Engineer: The target is the pyridoxamine 5'-phosphate oxidase N-terminal domain-containing protein from Actinomycetes.

Target sequence: MPTTQPTGPLATLHARPELDPRYSDPAAEPTPWEAAARRLAGAEVAWIVTVRPDGRPHATPMVPVVGADAAYFHTGATEVKHANLHANPRVLVLAGDTAWESGLDVVLEGVATPVTDQAVLEQVAGLYRARWDGRWRLDARDGTLSDDGIVSVVFEVRPDRSYAYAKGDPFGQTRFRF

Starting minibinder: MEVIFLGVDEKDRDKARKFAEDYAEEARKQGYDLSSYFAFAKYNPETDSVEVTVVAYDGNVPFFFKITLSLR

Backbone model:
Amino acid sequence: MPTTQPTGPLATLHARPELDPRYSDPAAEPTPWEAAARRLAGAEVAWIVTVRPDGRPHATPMVPVVGADAAYFHTGATEVKHANLHANPRVLVLAGDTAWESGLDVVLEGVATPVTDQAVLEQVAGLYRARWDGRWRLDARDGTLSDDGIVSVVFEVRPDRSYAYAKGDPFGQTRFRF
Amino acid sequence: MEVIFLGVDEKDRDKARKFAEDYAEEARKQGYDLSSYFAFAKYNPETDSVEVTVVAYDGNVPFFFKITLSLR
């Protein structure tokens, strides 16, 4: 069989990194997109930020799953973020920690689009199962995911902009345009 | 390894599974963890082929190995 190069998380997005010298140590280098994408994909917890109808932000923690093309999450129809996304699909997905002197914090900015394609839903369900050793079992059917009768809608986020914040020494801020 | 079949006839599933398993061993040679492997195998009627994606992990991070198995 021929040698094959895998596609990394979000690797089909051809990001161009740009270090912000105003907010970076002189020795800092731009964070490679691959590093930012791996940080987000490997996070146990990320945060979803949505916008309420009155403009106030709303943030909730969630477990991210990440494919080659997009980040994914799911939400129940009665959750606040579902209602917010219906009115305003703008979203942030962020992973980071509260450490001051180390780590890499990543923010994706984009539009959340509902996913109903069975093949994509099966892939998302597979990513959830694999991530949690089979403990998170989601069934994909009829345009949604189901866990023991509890139905949720999957959203896809393709970023139009992203940021990485390298903490410690050297610290730096990198912007990614897609 | 778990294989999710989409549109693949029963007679072709053993061949597709073996193809996915062989490809997963290639991922192991590159240092990915086999214990977390799973695959998707989707039939493409336009080309009479199975599009196989093996998902392999480096830590908690998924990587996607895509290859096509021609059936005829």
């Amino acid at each position: 069989m021929p040698t094959t190069q895998p596609t990394g998380p979000l690797a089909t997005l051809h990001a161009r990194p740009e270090l912000d010298p105003r907010y970076s140590d002189p020795a800092a280098e731009p964070t490679p997109w691959e590093a930012a994408a791996r940080r987000l994909a490997g996070a146990e917890v990320a945060w979803i930020v949505t916008v309420r109808p009155d403009g106030r932000p709303h943030a909730t923690p969630m477990v991210p799953v990440v494919g080659a093309d997009a980040a994914y999450f799911h939400t129940g129809a009665t959750e606040v973020k579902h209602a917010n996304l219906h009115a305003n699909p703008r979203v942030l997905v962020l992973a980071g920690d509260t450490a001051w002197e180390s780590g890499l914090d990543v923010v994706l900015e984009g539009v959340a689009t509902p996913v109903t394609d069975q093949a994509v839903l099966e892939q998302v369900a597979g990513l959830y199962r694999a991530r949690w050793d089979g403990r998170w079992r989601l069934d994909a059917r009829d345009g949604t995911l189901s866990d023991d009768g509890i139905v949720s809608v999957v959203f896809e986020v393709r970023p139009d902009r992203s940021y990485a914040y390298a903490k410690g020494d050297p610290f730096g801020q990198t912007r990614f345009r897609f | 390894m778990e294989v999710i079949f989409l549109g693949v006839d029963e007679k072709d599933r053993d061949k597709a599974r073996k193809f996915a398993e062989d490809y997963a061993e290639e991922a192991r040679k590159q240092g990915y963890d086999l214990s977390s492997y799973f695959a998707f195998a989707k039939y493409n009627p336009e080309t009479d082929s199975v599009e196989v994606t093996v998902v392999a992990y480096d830590g908690n991070v998924p990587f996607f190995f895509k290859i096509t198995l021609s059936l005829r």

Analyst: Every structure and every effect on binding here is a computed prediction, with nothing measured.

Engineer: Is the mutant with binder edits Y23L and S36R worse at binding than the start?

Analyst: No, it's predicted to be far better, and it becomes the template for further edits. S36 only grazes target A130, whereas R36 reaches from its loop to hydrogen-bond with the backbone of target R131. In the helix, L23 keeps tyrosine's contact with target T4 and adds M1. Either edit could be responsible.

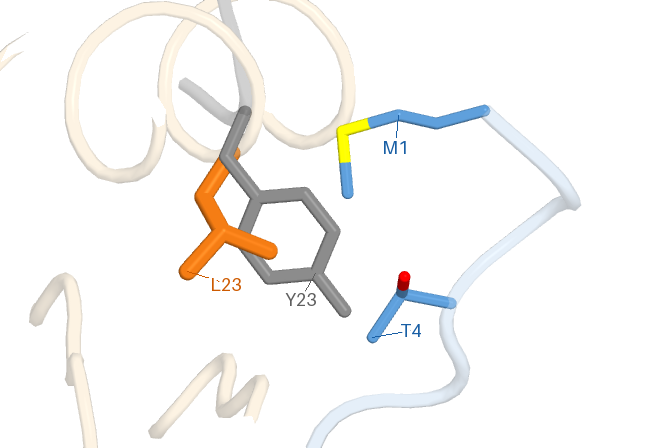
Y23L near target M1 and T4, with the old side chain gray, the new one orange and target residues blue. In every panel, a dashed line is a polar contact in that particular model; the text goes by what most predictions agree on, which may be fewer bonds.

Engineer: How would binding shift if the template took on Q30M and R36E?

Analyst: It would likely weaken sharply, with no reliable placement predicted. Methionine cannot make Q30's side-chain hydrogen bond to the backbone of target T4, and glutamate cannot donate R36's bond to target R131. Both losses may matter.

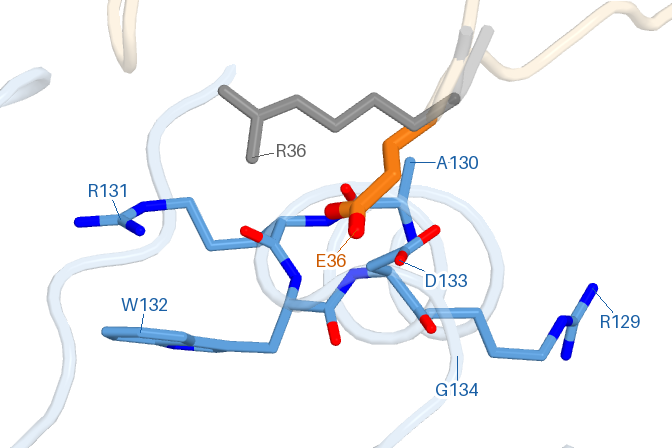
R36E laid onto the earlier design's pose, beside target R129 through G134.

Engineer: Would swapping the template for the F40Y, F64I mutant improve our hit?

Analyst: No, it's a large predicted setback, and the binding pose becomes uncertain. F40 rests on target Q123. F64 shares a backbone hydrogen bond with target T7 and lies against T7, G67, A68 and L127. Branched isoleucine may fill that space poorly, but the hydroxyl added at binder position 40 could also hurt.

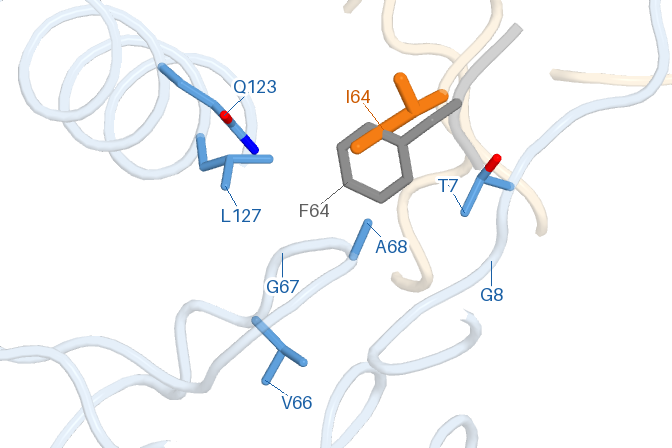
F64I among target T7, G67, A68 and L127.

Engineer: Is V61D with I67A an upgrade?

Analyst: No, a predicted downgrade. V61 nestles against target P9, R38 and A41, while D61 merely brushes R38 despite the opposite charge. A67 gives up isoleucine's contact with target M1, and binder F63 loses target G8 and P9. A few contacts form elsewhere, but they apparently don't repay this strand's lost nonpolar packing.

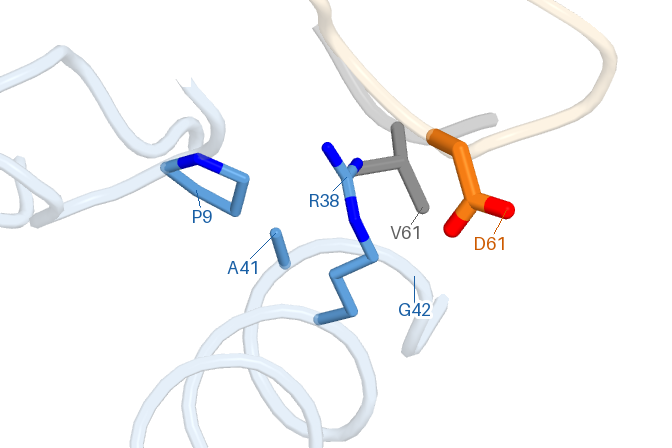
V61D beside target P9, R38, A41 and G42.

Engineer: Could P62V cost the binder some of its grip?

Analyst: Yes, the predicted grip loosens greatly, and no trustworthy complex emerges. P62 only skims target G8, P9, A41 and V66, so contacts hardly explain it. Proline's restricted backbone may hold its binder neighbours V61 and F63 in position.

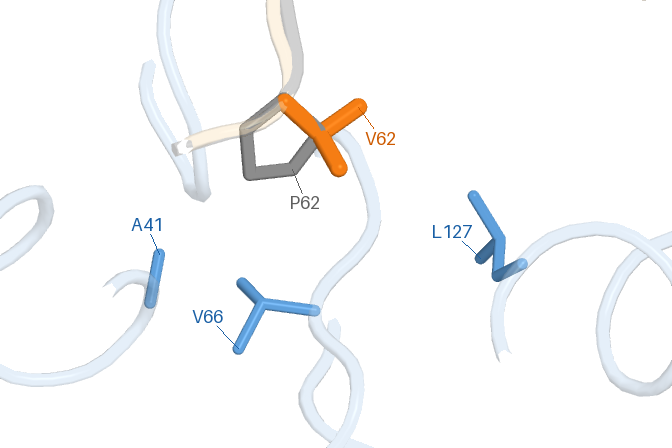
P62V near target A41, V66 and L127.

Engineer: Is the F63H mutant worse at binding than the template?

Analyst: Yes, far worse in the prediction, with no dependable pose. F63 spreads across target P6, G8, P9 and R38. Proline rings are good partners for a nonpolar aromatic face, and the smaller, more polar histidine is plausibly a poor substitute.

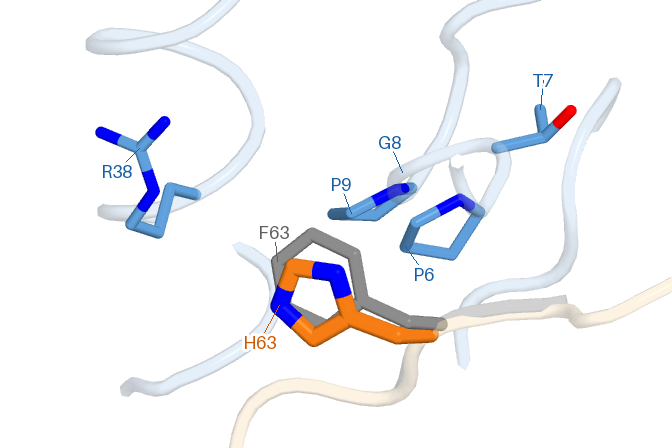
F63H beside target P6, G8, P9 and R38.

Engineer: How would binding shift with Y32F and Y57E?

Analyst: It's expected to weaken. F32 still meets target P6, but E57 loses most of tyrosine's contact with target A130. Binder N60 also lets go of target G42 and R131, although binder D58 gains a salt bridge to target R38. That points toward Y57E, without isolating it.

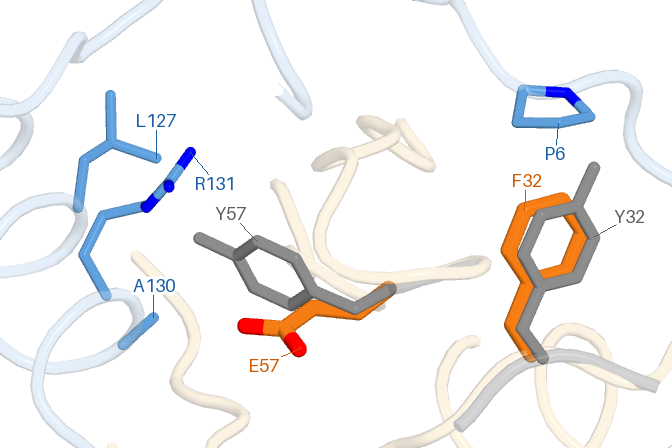
Y57E and Y32F with target P6, L127, A130 and R131.

Engineer: Would switching to the D22Y mutant improve our hit?

Analyst: No, it's predicted to be a lateral change, so the template stays. This helix position trades target M1 for T4. Binder E26 also picks up target T4, while binder I67 loses target M1. Contacts seem to shuffle along the target's N-terminal tail for no net gain.

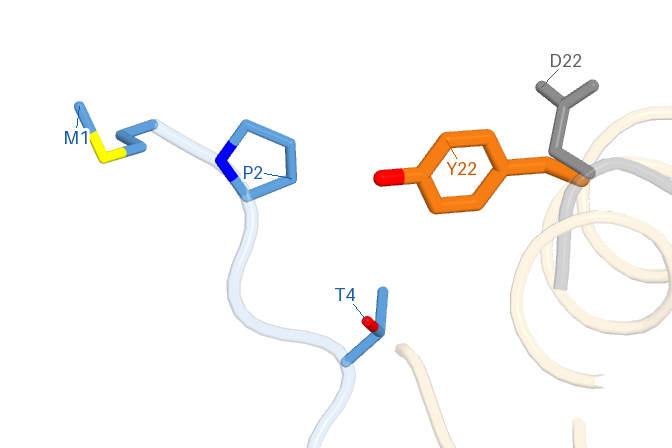
D22Y near target M1, P2 and T4.

Engineer: Is F63S with F65V an upgrade?

Analyst: No, a steep predicted downgrade, leaving the binder's position unresolved. In the template, F63 covers target P6, G8, P9 and R38, and F65 covers target T4 and P6. Removing both rings probably strips away much of the surface the tail lies on.

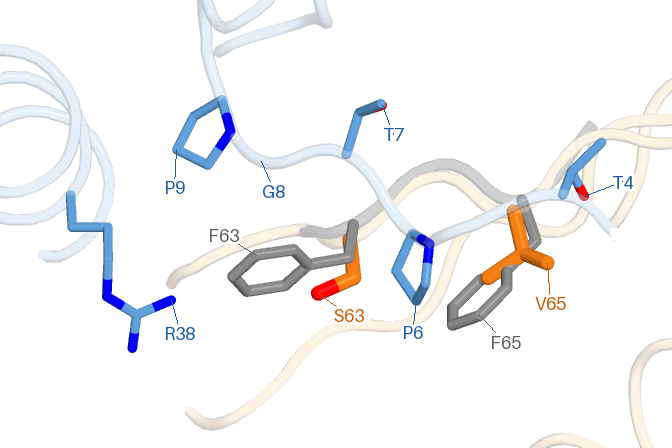
F63S and F65V with target T4, P6, G8, P9 and R38.

Engineer: Could F63T alone cost the binder some grip?

Analyst: Yes, the modelled grip loosens. T63 retains target P6 but loses G8, P9 and R38, and binder F65 loses target T4. Gains elsewhere don't compensate. Threonine fares less badly than the larger histidine, so size alone can't be the explanation, but neither offers phenylalanine's broad nonpolar face.

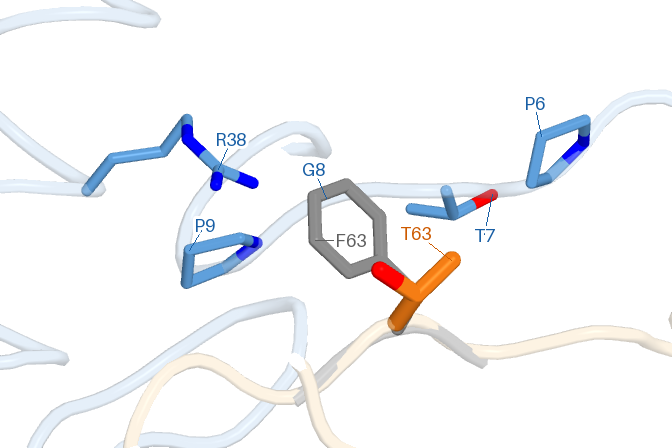
F63T beside target P6, G8, P9 and R38.

Engineer: Is the binder's F38V mutant worse than the template?

Analyst: No, it's predicted to bind better, and F38V joins the template. Binder F38 leans from its strand onto G126, L127 and A130 of a target helix, and valine keeps G126 and A130. Target L127 now meets binder V55 and leaves binder F64, while binder L6 gains target Q123. The smaller side chain may let that helix settle more comfortably on the sheet.

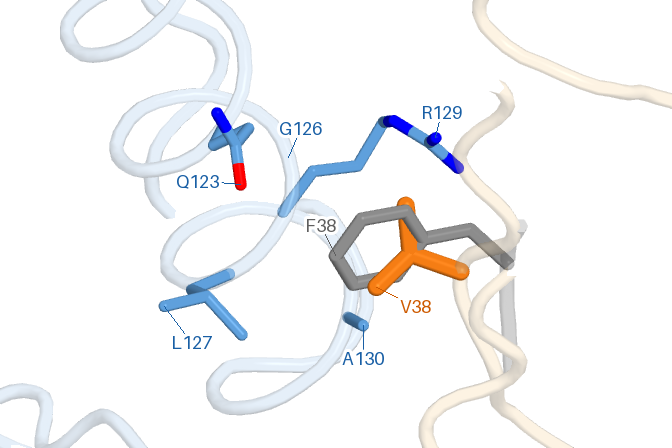
F38V facing target G126, L127 and A130.

Engineer: How would binding shift if this template took on V55F?

Analyst: It would likely weaken a great deal, as the prediction finds no convincing bound arrangement. V55 sits on a strand directly against target L127. A bulky ring there probably crowds the target helix.

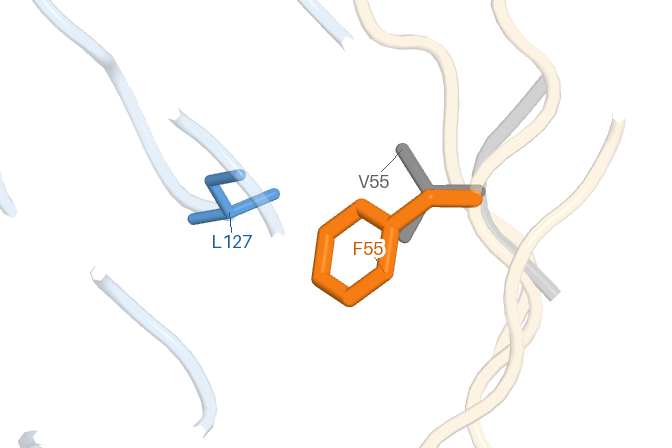
V55F laid onto the earlier design's pose, next to target L127.

Engineer: Would trading the template for the F5W mutant improve our hit?

Analyst: No, it's computed to be a lateral move and isn't kept. Phenylalanine and tryptophan both just graze target E122 from the first strand, so the larger ring appears to add little.

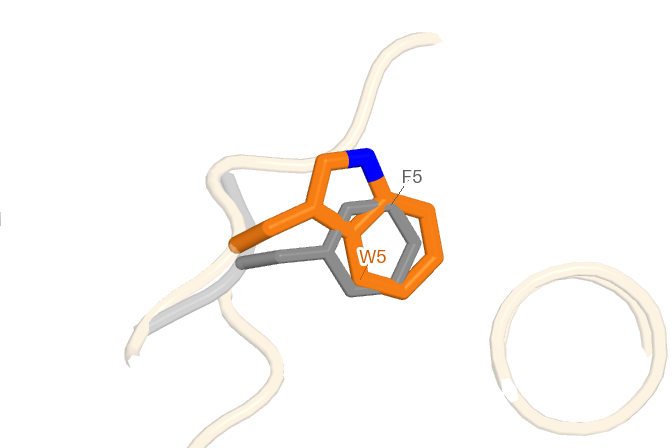
F5W, with no target residue close enough to be drawn.

Engineer: Is R36E with F40I an upgrade?

Analyst: No, a major predicted downgrade, with no credible docking. R36 lies near the positive target R131, so glutamate might look attractive, but it forfeits arginine's hydrogen bond to that residue's backbone. F40I also removes the ring resting on target Q123, so the blame can't be assigned.

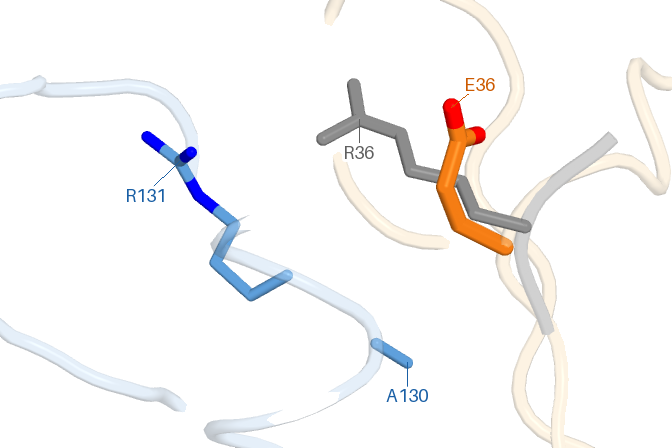
R36E laid onto the earlier design's pose, near target A130 and R131.

Engineer: Could F64Y cost the binder some of its grip?

Analyst: Yes, the grip is predicted to loosen. Y64 keeps the backbone bond to target T7, loses G8, gains L127 and adds a hydrogen bond to the backbone of target V66. Those contacts don't clearly explain the decline. Burying a hydroxyl may cost more than its new bond returns.

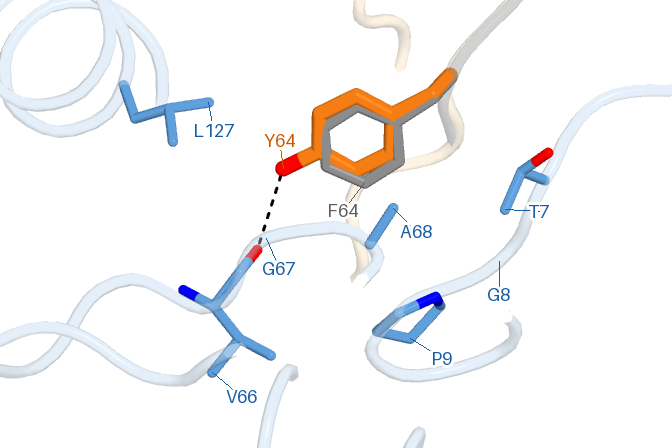
F64Y among target T7, G8, V66, G67, A68 and L127.

Engineer: Is the R36E, Y57V mutant worse at binding than the template?

Analyst: Yes, it's predicted to be much worse, and its pose is unreliable. The template's R36 bonds to the backbone of target R131 and its Y57 rests on target A130, so both edits disturb the hold on that helix end. R36E fares badly with three different partners, which is suggestive, but it never appears alone.

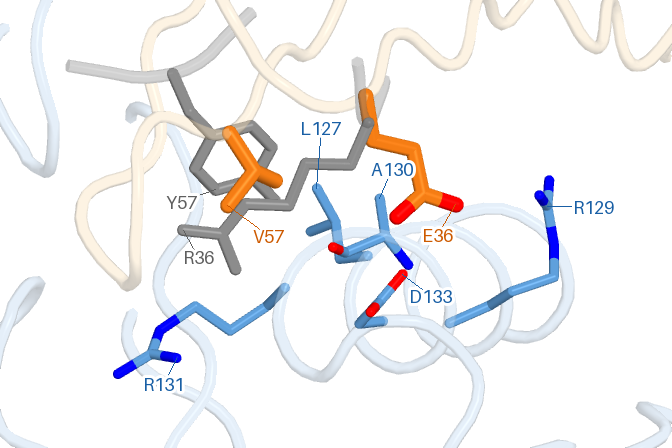
R36E and Y57V laid onto the earlier design's pose, near target L127, A130 and R131.

Engineer: How would binding shift with Y37A?

Analyst: It's expected to strengthen, and the edit is kept. Tyrosine and alanine at this loop position both scarcely reach target A130, so the benefit looks indirect. Binder E2 gains a salt bridge to target R129, binder L23 gains target T4, and binder F40 gains target L127. Trimming the side chain may let the binder seat itself better.

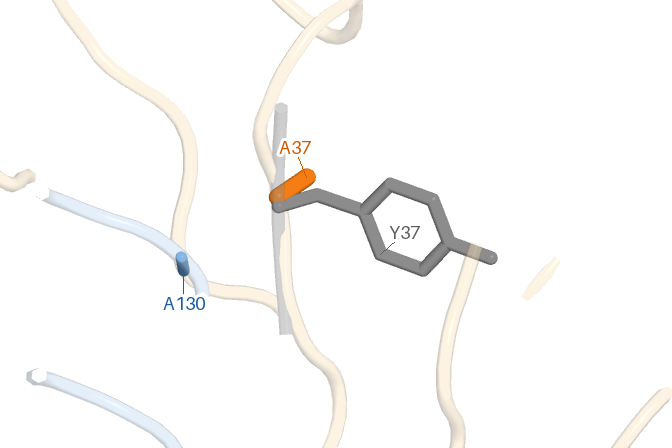
Y37A near target A130.

Engineer: Which design comes out best overall?

Analyst: The one carrying Y23L, S36R, Y37A and F38V. It's predicted to bind far better than the start, with a confidently modelled interface.

Its sequence: MEVIFLGVDEKDRDKARKFAEDLAEEARKQGYDLSRAVAFAKYNPETDSVEVTVVAYDGNVPFFFKITLSLR

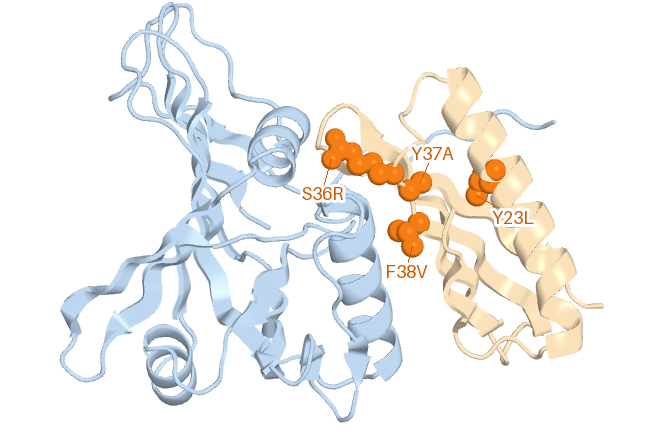
The whole final complex, with the target pale blue, the binder pale orange and side chains that differ from the start as orange spheres.

Engineer: What does this target want from a binder?

Analyst: The predictions favor a nonpolar strand for the target's tail to lie along: binder V61, P62 and phenylalanines at 63, 64 and 65, with F64's backbone bonded to target T7. Binder L23 and Y32 add packing on the tail, and Q30 adds a hydrogen bond.

Against the target helix, they favor compact valines at binder positions 38 and 55, flanked by the rings of F40 and Y57, with a small alanine at 37. Polar links complete the modelled interface: binder R36 to the backbone of target R131, binder N60 to the backbone of target G42, and salt bridges from binder E2 and D58 to target R129 and R38, respectively.

They argue against replacing binder P62, putting polar residues at 63, adding a hydroxyl at 64 or adding bulk at 55. Acidic residues at binder positions 36, 57 and 61 also look best avoided, though that evidence comes only from paired edits.